Researcher: The target is a bacterial dinitrogenase iron-molybdenum cofactor biosynthesis protein.

Target sequence: MKIAIPVDEKTLESNVCVSFGRTPYFLIYDVETKESIFIDNSAATSTGGAGIKAAQIIVDNKASALLTPRLGANAADVLKPAEIKIYKTATTSAKNNIDAFIDGKLPLLDEFHAGFHGHGGN

Starting minibinder sequence: SIYFNLTQKEIKEIMEIMRILQEIADALSYRIEKNPGSELAETLEKIYKEVEGILGDLYYILEN

In silico complex, binder last:
């Protein structure tokens, strides 16, 4: 089972990146072998559609799960048909989120961002 | 949809703002969890939701 995590740095000691589509790297962690690989996210510098493009990168790397602090509806529409489960990160530490995922402690991400009108402020 | 034609500098600046806000959200969450059901925790939860809303808006700017 391979899990994907957007990370700021090419290390297990990295923080989770706050932006899925603009993350500089994805950590691909194999839960069974405990091997880590880091891939450059070519979507990070896109002029538009970074979330959709990054989602396709995750699909192409055959991850079964994504751990992320937030995700857009358009990216979710790419990941869900590929049967990739989406979990909400609990802390900023990538390593701690991996441990929490393995322990079954991360909830499924159940809200996806579609635009500004989701935040009335009133 | 609204597109913002962001420079790489603007992307980095917005991401840094989001990192700061995420630290604030995490600090709020920690204090809410330490005092569940208290009047303070209820008020902090409202503030936490506003911070998460701002993070969602900044995220939308970055990803589209």
């Amino acid at each position: 089972m391979k899990i994907a995590i957007p990370v700021d740095e090419k290390t297990l000691e990295s923080n989770v990146c706050v932006s899925f589509g603009r993350t500089p790297y994805f950590l691909i962690y194999d839960v069974e072998t405990k091997e880590s690989i880091f891939i450059d996210n070519s979507a990070a510098t896109s002029t538009g559609g970074a979330g959709i493009k990054a989602a396709q990168i995750i699909v192409d790397n055959k991850a079964s799960a994504l751990l992320t602090p937030r995700l857009g509806a358009n990216a979710a529409d790419v990941l869900k048909p590929a049967e990739i489960k989406i979990y909400k990160t609990a802390t900023t530490s990538a390593k701690n989120n991996i441990d929490a995922f393995i322990d079954g402690k991360l909830p499924l991400l159940d809200e996806f961002h579609a635009g500004f009108h989701g935040h009335g402020g009133n | 949809s609204i597109y913002f034609n962001l420079t790489q500098k603007e992307i980095k600046e917005i991401m840094e703002i989001m990192r700061i806000l995420q630290e604030i959200a995490d600090a709020l969450s920690y204090r809410i969890e330490k005092n569940p059901g208290s009047e303070l925790a209820e008020t902090l939860e409202k503030i936490y939701k506003e911070v998460e809303g701002i993070l969602g808006d900044l995220y939308y700017i970055l990803e589209n």

Modeller: All structures and binding effects here are computed predictions, not measurements.

Researcher: Asp26, in the binder's first helix, only grazes target Thr92. Should Asp26Tyr be considered a gain-of-binding mutant?

Modeller: Yes, the predicted gain is large, and it becomes the template, the design that further mutations build on. Tyr26 lies against target Ala90 and Thr91 and hydrogen-bonds to Thr89 and the Thr91 backbone. Nearby, binder Glu23 gains a hydrogen bond to target Thr92. The longer aromatic side chain probably covers a loop that aspartate could hardly reach.

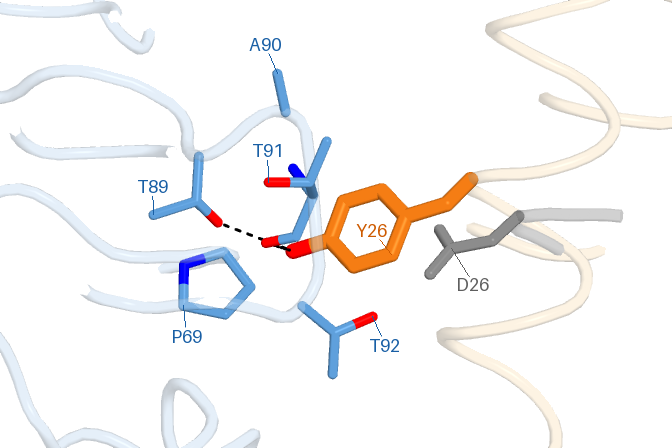
Asp26Tyr beside target Thr89 to Thr92, with the old side chain gray, the new one orange and target residues blue. Here and below, any dashes link polar atoms that lie close in one sampled model; the discussion ignores those that don't recur across predictions.

Researcher: Lys49, in the binder's second helix, has no lasting contact with the target. Does Lys49Met weaken or strengthen binding?

Modeller: It weakens predicted binding greatly, so the template keeps lysine. The mutant cannot be placed reliably on the target, which leaves no contacts to explain the result.

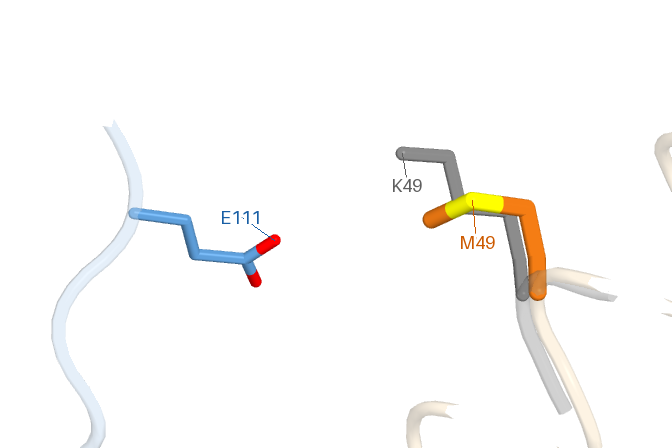
Lys49Met near target Glu111.

Researcher: In the same helix, Leu55 rests on target Arg70, while binder Asp57 touches target Phe116 and hydrogen-bonds to His117. Tell me plainly whether Leu55Glu/Asp57Thr helps or harms binding.

Modeller: It harms modelled binding badly and is dropped. Glu55 forms a salt bridge with target Arg70, but that arginine loses its salt bridge to binder Glu52 and its hydrogen bond to binder Gln22. Thr57 holds no stable contact. The new charge may disrupt an existing polar network, though either mutation could be responsible.

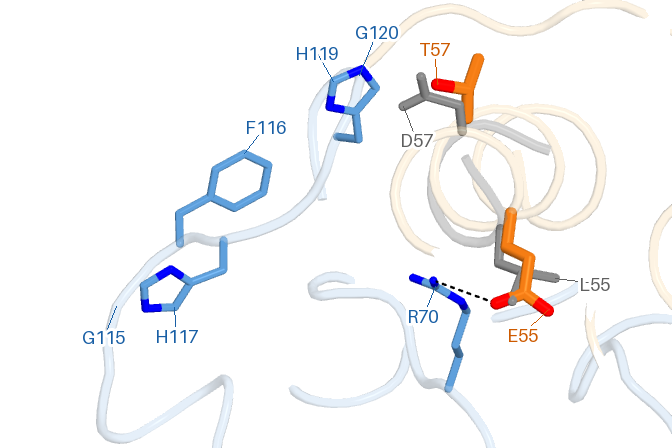
Leu55Glu/Asp57Thr with target Arg70, Phe116 and His117.

Researcher: Binder Ile61, late in the second helix, leans on target Phe116. After Ile61Tyr, does the binder attach better?

Modeller: No, it is predicted to attach about as before, and the template stands. Tyr61 still meets Phe116, and binder Tyr3 picks up target Gly48. Either an aliphatic or an aromatic surface seems to serve here.

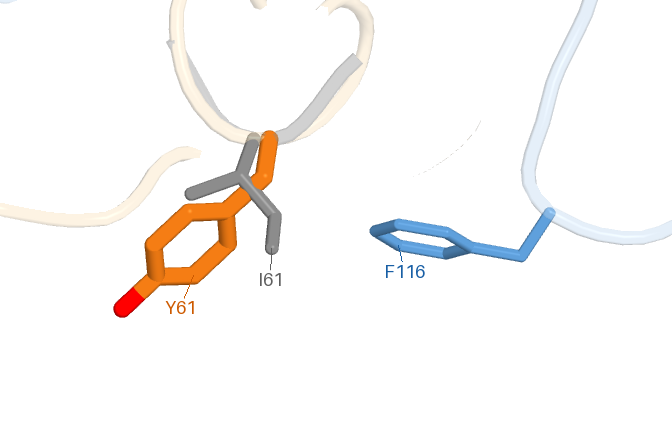
Ile61Tyr beside target Phe116.

Researcher: Leu55Gly removes the binder side chain that rests on target Arg70. Is it a gain-of-binding mutant?

Modeller: No, it loses predicted binding, so leucine stays. Gly55 hardly reaches Arg70. Leucine probably supports the nonpolar stretch of the arginine side chain, and glycine may also loosen the helix.

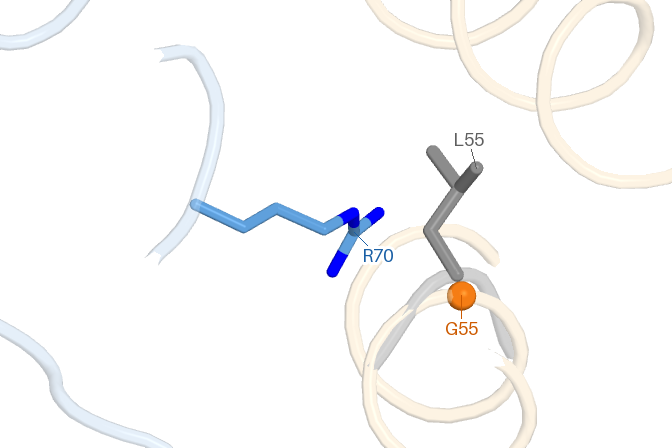
Leu55Gly beside target Arg70.

Researcher: Binder Asp57 contacts target Phe116 and hydrogen-bonds to His117. Does Asp57Ile weaken or strengthen binding?

Modeller: Neither; computed binding is steady, and the template is unchanged. Ile57 keeps the Phe116 contact, while the His117 bonds disappear and binder Ile61 loses touch with Phe116. Those hydrogen bonds apparently add little net benefit.

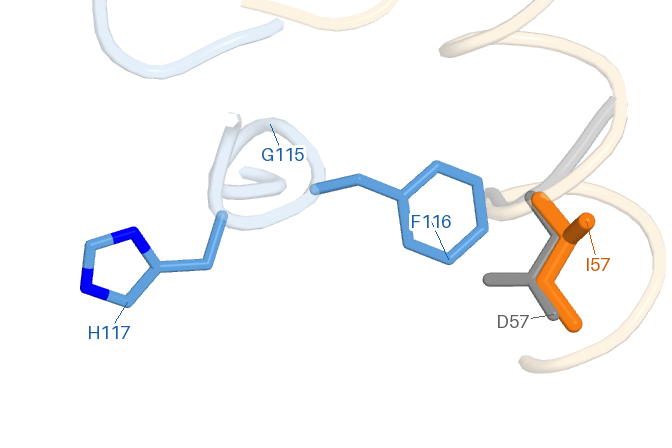
Asp57Ile with target Gly115, Phe116 and His117.

Researcher: Back at binder Lys49, which has no regular partner on the target, tell me whether Lys49Arg helps or harms.

Modeller: Neither, really, in the prediction, so lysine remains. Arg49 does form a salt bridge with target Glu111. Since arginine is tolerated and methionine is not, positive charge may matter here more than that particular bridge.

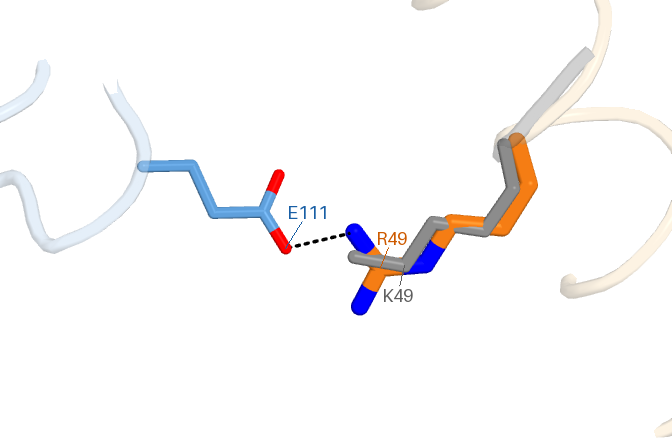
Lys49Arg near target Glu111.

Researcher: Tyr59, in the binder's second helix, lies across target Arg70, Leu71 and Gly72 and hydrogen-bonds to the Gly72 backbone. Does the binder attach better after Tyr59Leu?

Modeller: Yes, it is predicted to attach better, and this becomes the template. Leu59 gives up the hydrogen bond and settles against target Ser19, Arg70 and Leu71. Binder Leu62, Glu63 and Asn64 gain contacts with target Arg22, Gly51 and Asn74, respectively, although binder Glu23 loses its bond to target Thr92. A smaller hydrophobic side chain may let the end of the helix seat more closely.

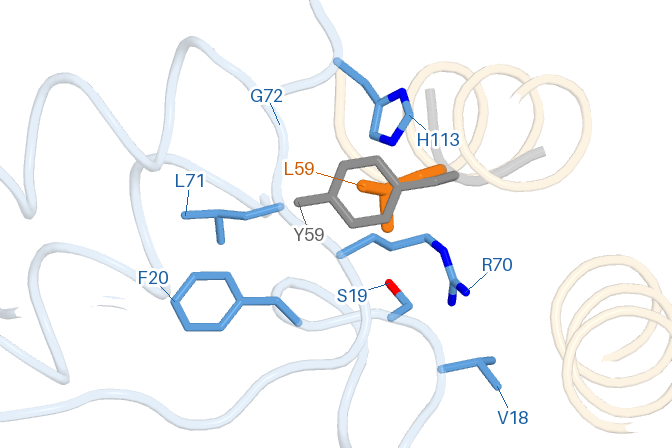
Tyr59Leu with target Ser19, Arg70, Leu71 and Gly72.

Researcher: In the binder's first helix, Ile11 touches target Arg22, and Arg19 makes a salt bridge with target Asp8 while resting on Val18. Should Ile11Asp/Arg19Asp count as a gain of binding?

Modeller: No, predicted binding falls, and the pair is discarded. Asp11 forms a salt bridge with target Arg22, but Asp19 puts a negative charge beside target Asp8. That repulsion is a plausible cost, as is losing isoleucine's nonpolar surface; this mutant cannot separate them.

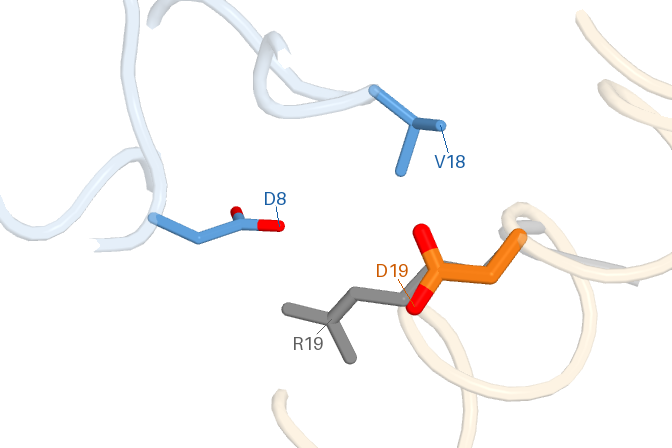
Arg19Asp, from Ile11Asp/Arg19Asp, with target Asp8 and Val18.

Researcher: In the second helix, binder Glu50 skims target His119 and Gly120, and binder Asp57 sits against target Phe116. Does Glu50Asp/Asp57Glu weaken or strengthen binding?

Modeller: Neither; modelled binding holds level, and the template stays. Asp50 has no persistent contact, and Glu57 still touches Phe116. Both mutations preserve charge, and side-chain length seems to matter little here.

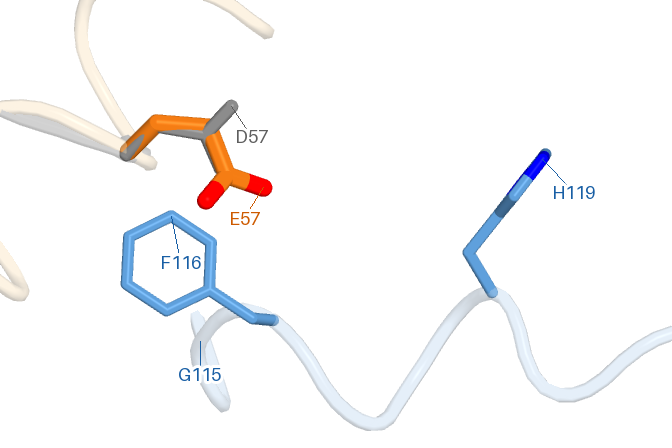
Asp57Glu, from Glu50Asp/Asp57Glu, with target Gly115, Phe116 and His119.

Researcher: Glu63, near the binder's C-terminus, hydrogen-bonds to target Ser19 and the backbone of Phe20 and Gly21. Its own backbone bonds to target Ala50 and Gly51. Tell me plainly whether Glu63Tyr helps or harms.

Modeller: It harms predicted binding severely, so glutamate stays. Tyr63 lies against target Thr47 and Gly48 and keeps the Gly51 backbone bond, but loses the bonds to the Ser19 loop. A carboxylate can accept hydrogen bonds from a hydroxyl and backbone amides at once, an arrangement tyrosine probably cannot reproduce.

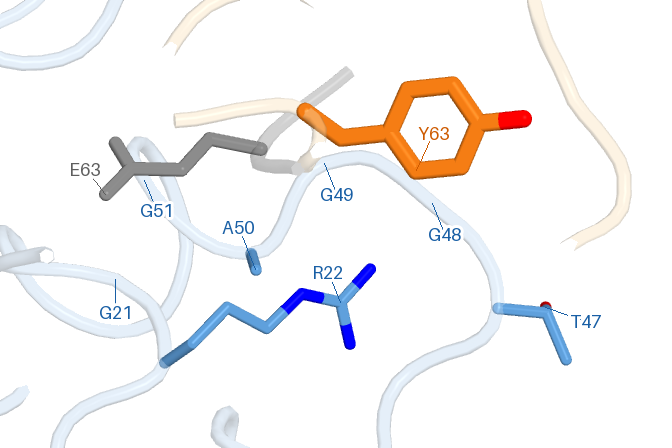
Glu63Tyr with target Gly21, Arg22 and Thr47 to Gly51.

Researcher: Gly53, midway along the binder's second helix, has no consistent target contact in this template. Does Gly53Asn make the binder attach better?

Modeller: No, it is expected to attach much as before, and it is not kept. Asn53 finds no partner either, which probably explains the small effect, even though binder Ile2 slips off target Phe116.

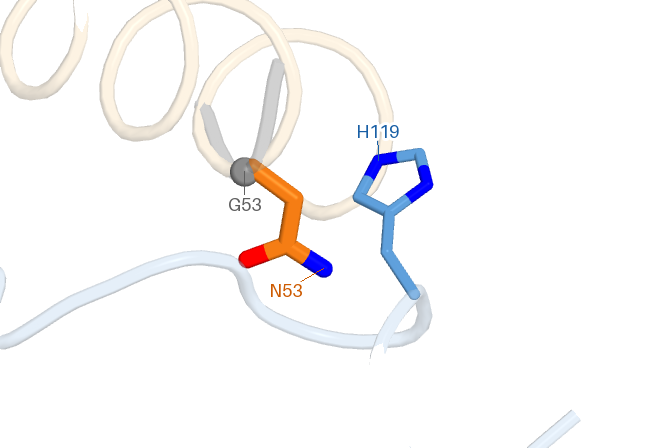
Gly53Asn near target His119.

Researcher: Binder Ile61 touches target Phe116, and binder Glu63 bonds to the target's Ser19 loop, Ala50 and Gly51. Is Ile61Thr/Glu63Pro a gain-of-binding mutant?

Modeller: No, the predicted loss is large, and the template stands. Thr61 still meets Phe116, but Pro63 trades glutamate's network for contact with target Arg22. Binder Ile2, Phe4 and Gln8 also lose contacts. The result echoes Glu63Tyr, suggesting the missing carboxylate matters, though threonine or proline's rigid backbone may contribute.

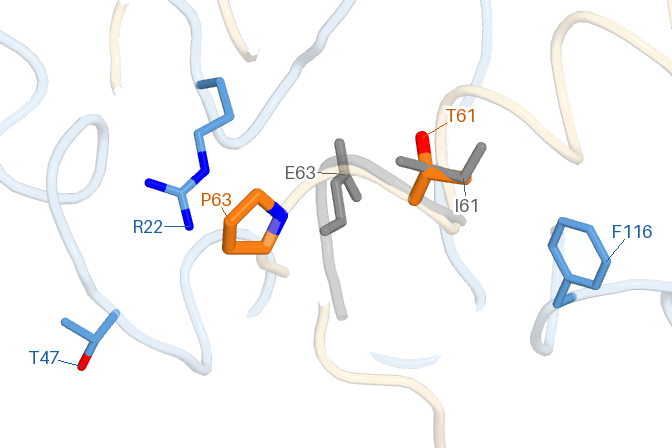
Ile61Thr/Glu63Pro with target Arg22, Thr47 and Phe116, the old binder overlaid on the new pose.

Researcher: Neither Tyr3, in the binder's opening loop, nor Ile20, in its first helix, stays in contact with the target. Does Tyr3His/Ile20Pro weaken or strengthen binding?

Modeller: It strengthens predicted binding, and both mutations enter the template. His3 just brushes target Thr47 and Gly48, and Pro20 has no steady partner. Binder Arg19 exchanges its contact with target Val18 for a hydrogen bond to the Val16 backbone, binder Met15 reaches Val18, and binder Glu23 regains its bond to target Thr92. Some other contacts lapse. Proline usually disturbs a helix and might shift this one usefully, but the contacts give no clear explanation, and neither mutation can be credited alone.

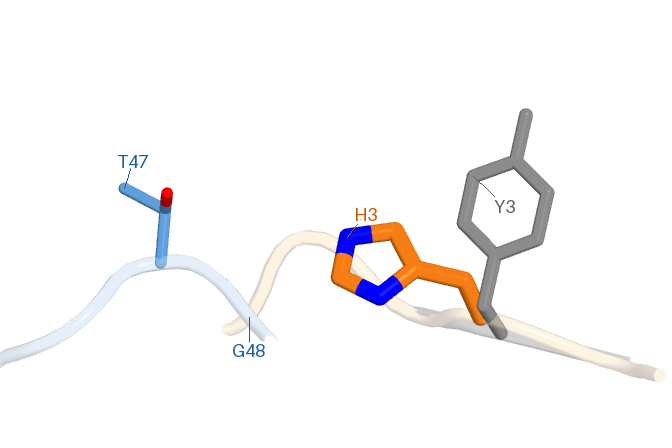
Tyr3His, from Tyr3His/Ile20Pro, near target Thr47 and Gly48.

Researcher: Lys46, in the binder's second helix, sits clear of the target. Tell me whether Lys46Ile helps or harms.

Modeller: Neither, really; computed binding is similar, and lysine is retained. Ile46 also stays off the target, so this position probably lies too far away to matter much.

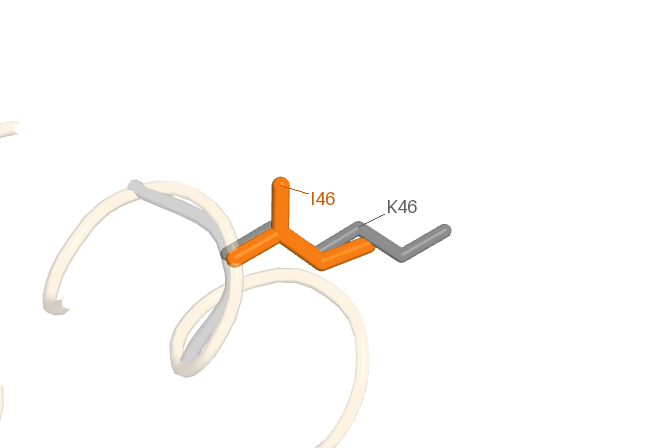
Lys46Ile, with no target residue close enough to show.

Researcher: Met15, in the binder's first helix, nestles against target Val18 and Arg22. After Met15Gln, does the binder attach better?

Modeller: No, it is predicted to attach less well, so methionine stays. Gln15 still touches Val18 and hydrogen-bonds to the Arg22 backbone, but packing against that arginine is lost both here and at binder Leu62. A polar amide seems a poor substitute for methionine's flexible, nonpolar chain.

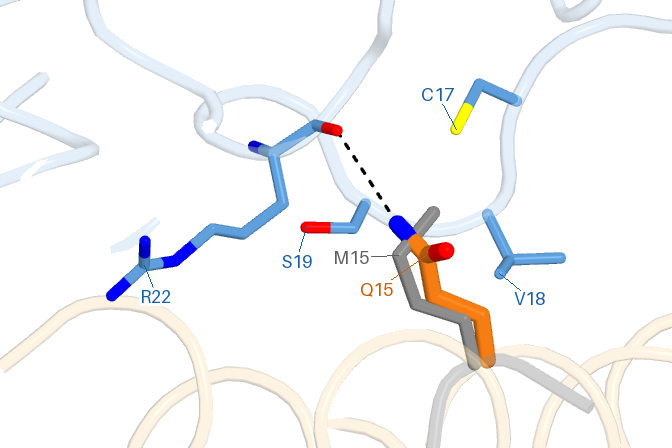
Met15Gln with target Val18, Ser19 and Arg22.

Researcher: Binder Asp57 now touches only target Phe116. Should Asp57Ala be considered a gain of binding?

Modeller: No, the predicted effect is neutral, and the template is unchanged. Even Ala57 reaches Phe116. Together with isoleucine and glutamate, it suggests that this contact demands no particular charge or size.

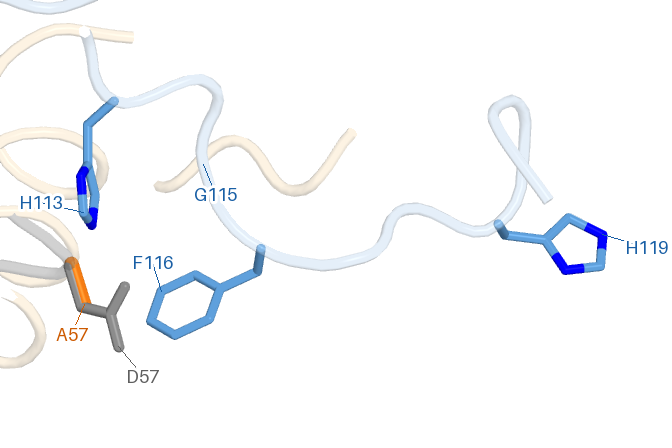
Asp57Ala with target Gly115 and Phe116.

Researcher: Binder Ile11 rests against target Arg22. Does Ile11Trp weaken or strengthen binding?

Modeller: It weakens modelled binding and is left out. Trp11 keeps Arg22 and extends to target Thr45 and Ser46, but binder Gln8 loses its hold on Thr45, and binder Arg19 loses its bond to target Val16. The bulky ring may nudge the first helix out of position.

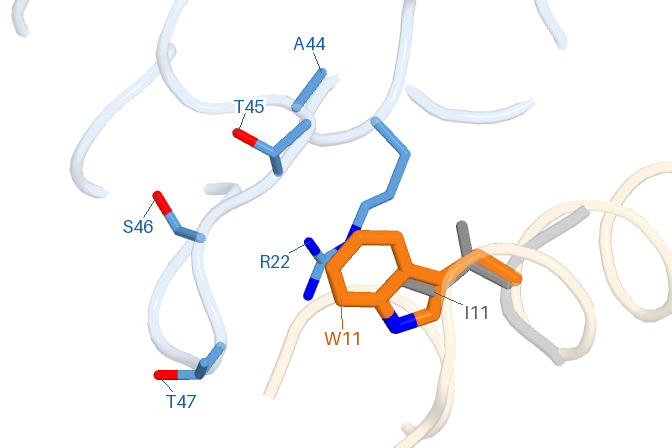
Ile11Trp with target Arg22, Thr45 and Ser46.

Researcher: Binder Asp57 meets target Phe116, and binder Leu59 fits against target Ser19, Arg70 and Leu71. Tell me plainly whether Asp57Ala/Leu59Asn helps or harms.

Modeller: It harms predicted binding and is not adopted. Ala57 keeps Phe116, but Asn59 touches only Arg70, and binder Glu63 loses its hydrogen bonds to target Ser19, Phe20 and Gly21. Since Asp57Ala alone is neutral, Leu59Asn is the likely cause. Leucine's packing may help hold the glutamate in place.

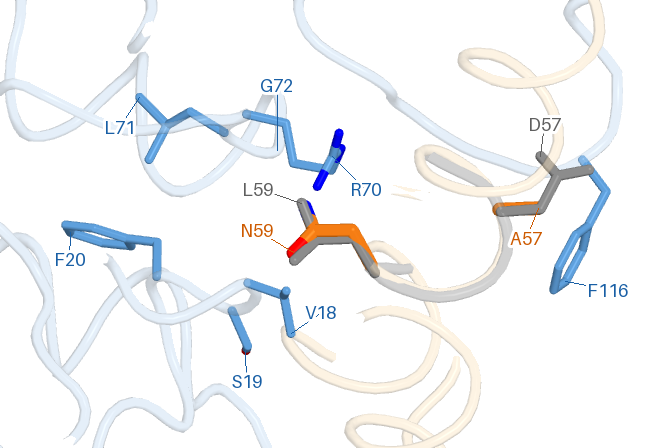
Asp57Ala/Leu59Asn with target Ser19, Arg70, Leu71 and Phe116.

Researcher: Which design comes out best overall?

Modeller: The one carrying Tyr3His/Ile20Pro/Asp26Tyr/Tyr59Leu, which is predicted to bind far better than the start and has a confidently modelled interface.

Its sequence: SIHFNLTQKEIKEIMEIMRPLQEIAYALSYRIEKNPGSELAETLEKIYKEVEGILGDLLYILEN

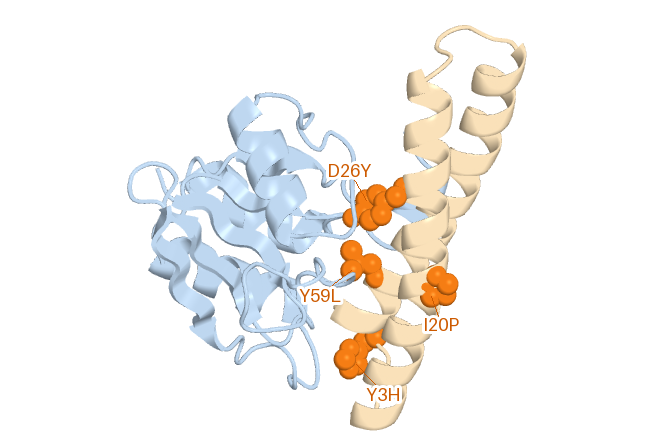
The final complex, with the target pale blue, the binder pale orange and side chains that differ from the start as orange spheres.

Researcher: What does this target want from a binder?

Modeller: On the binder's first helix, the predictions favor tyrosine at 26 against the target's Thr89 to Thr92 loop, and medium-sized nonpolar side chains at 11 and 15 against target Arg22 and Val18. Arginine at 19 suits target Asp8. On the second helix, they favor leucine at 59 against target Ser19, Arg70 and Leu71, and glutamate at 63 to hydrogen-bond with the Ser19 loop. Target Arg70 appears best served by binder Leu55, with binder Gln22 and Glu52 as polar partners. Binder position 49 seems to need a positive charge, and His3 and Pro20 are supported only as a pair.

Binder positions 46, 50, 53, 57 and 61 tolerate some change without predicted gain. The predictions argue against replacing the glutamate at 63, placing an acid beside target Asp8, putting tryptophan at 11, or trading the nonpolar packing at 15, 55 or 59 for polar groups, even when a new hydrogen bond or salt bridge appears.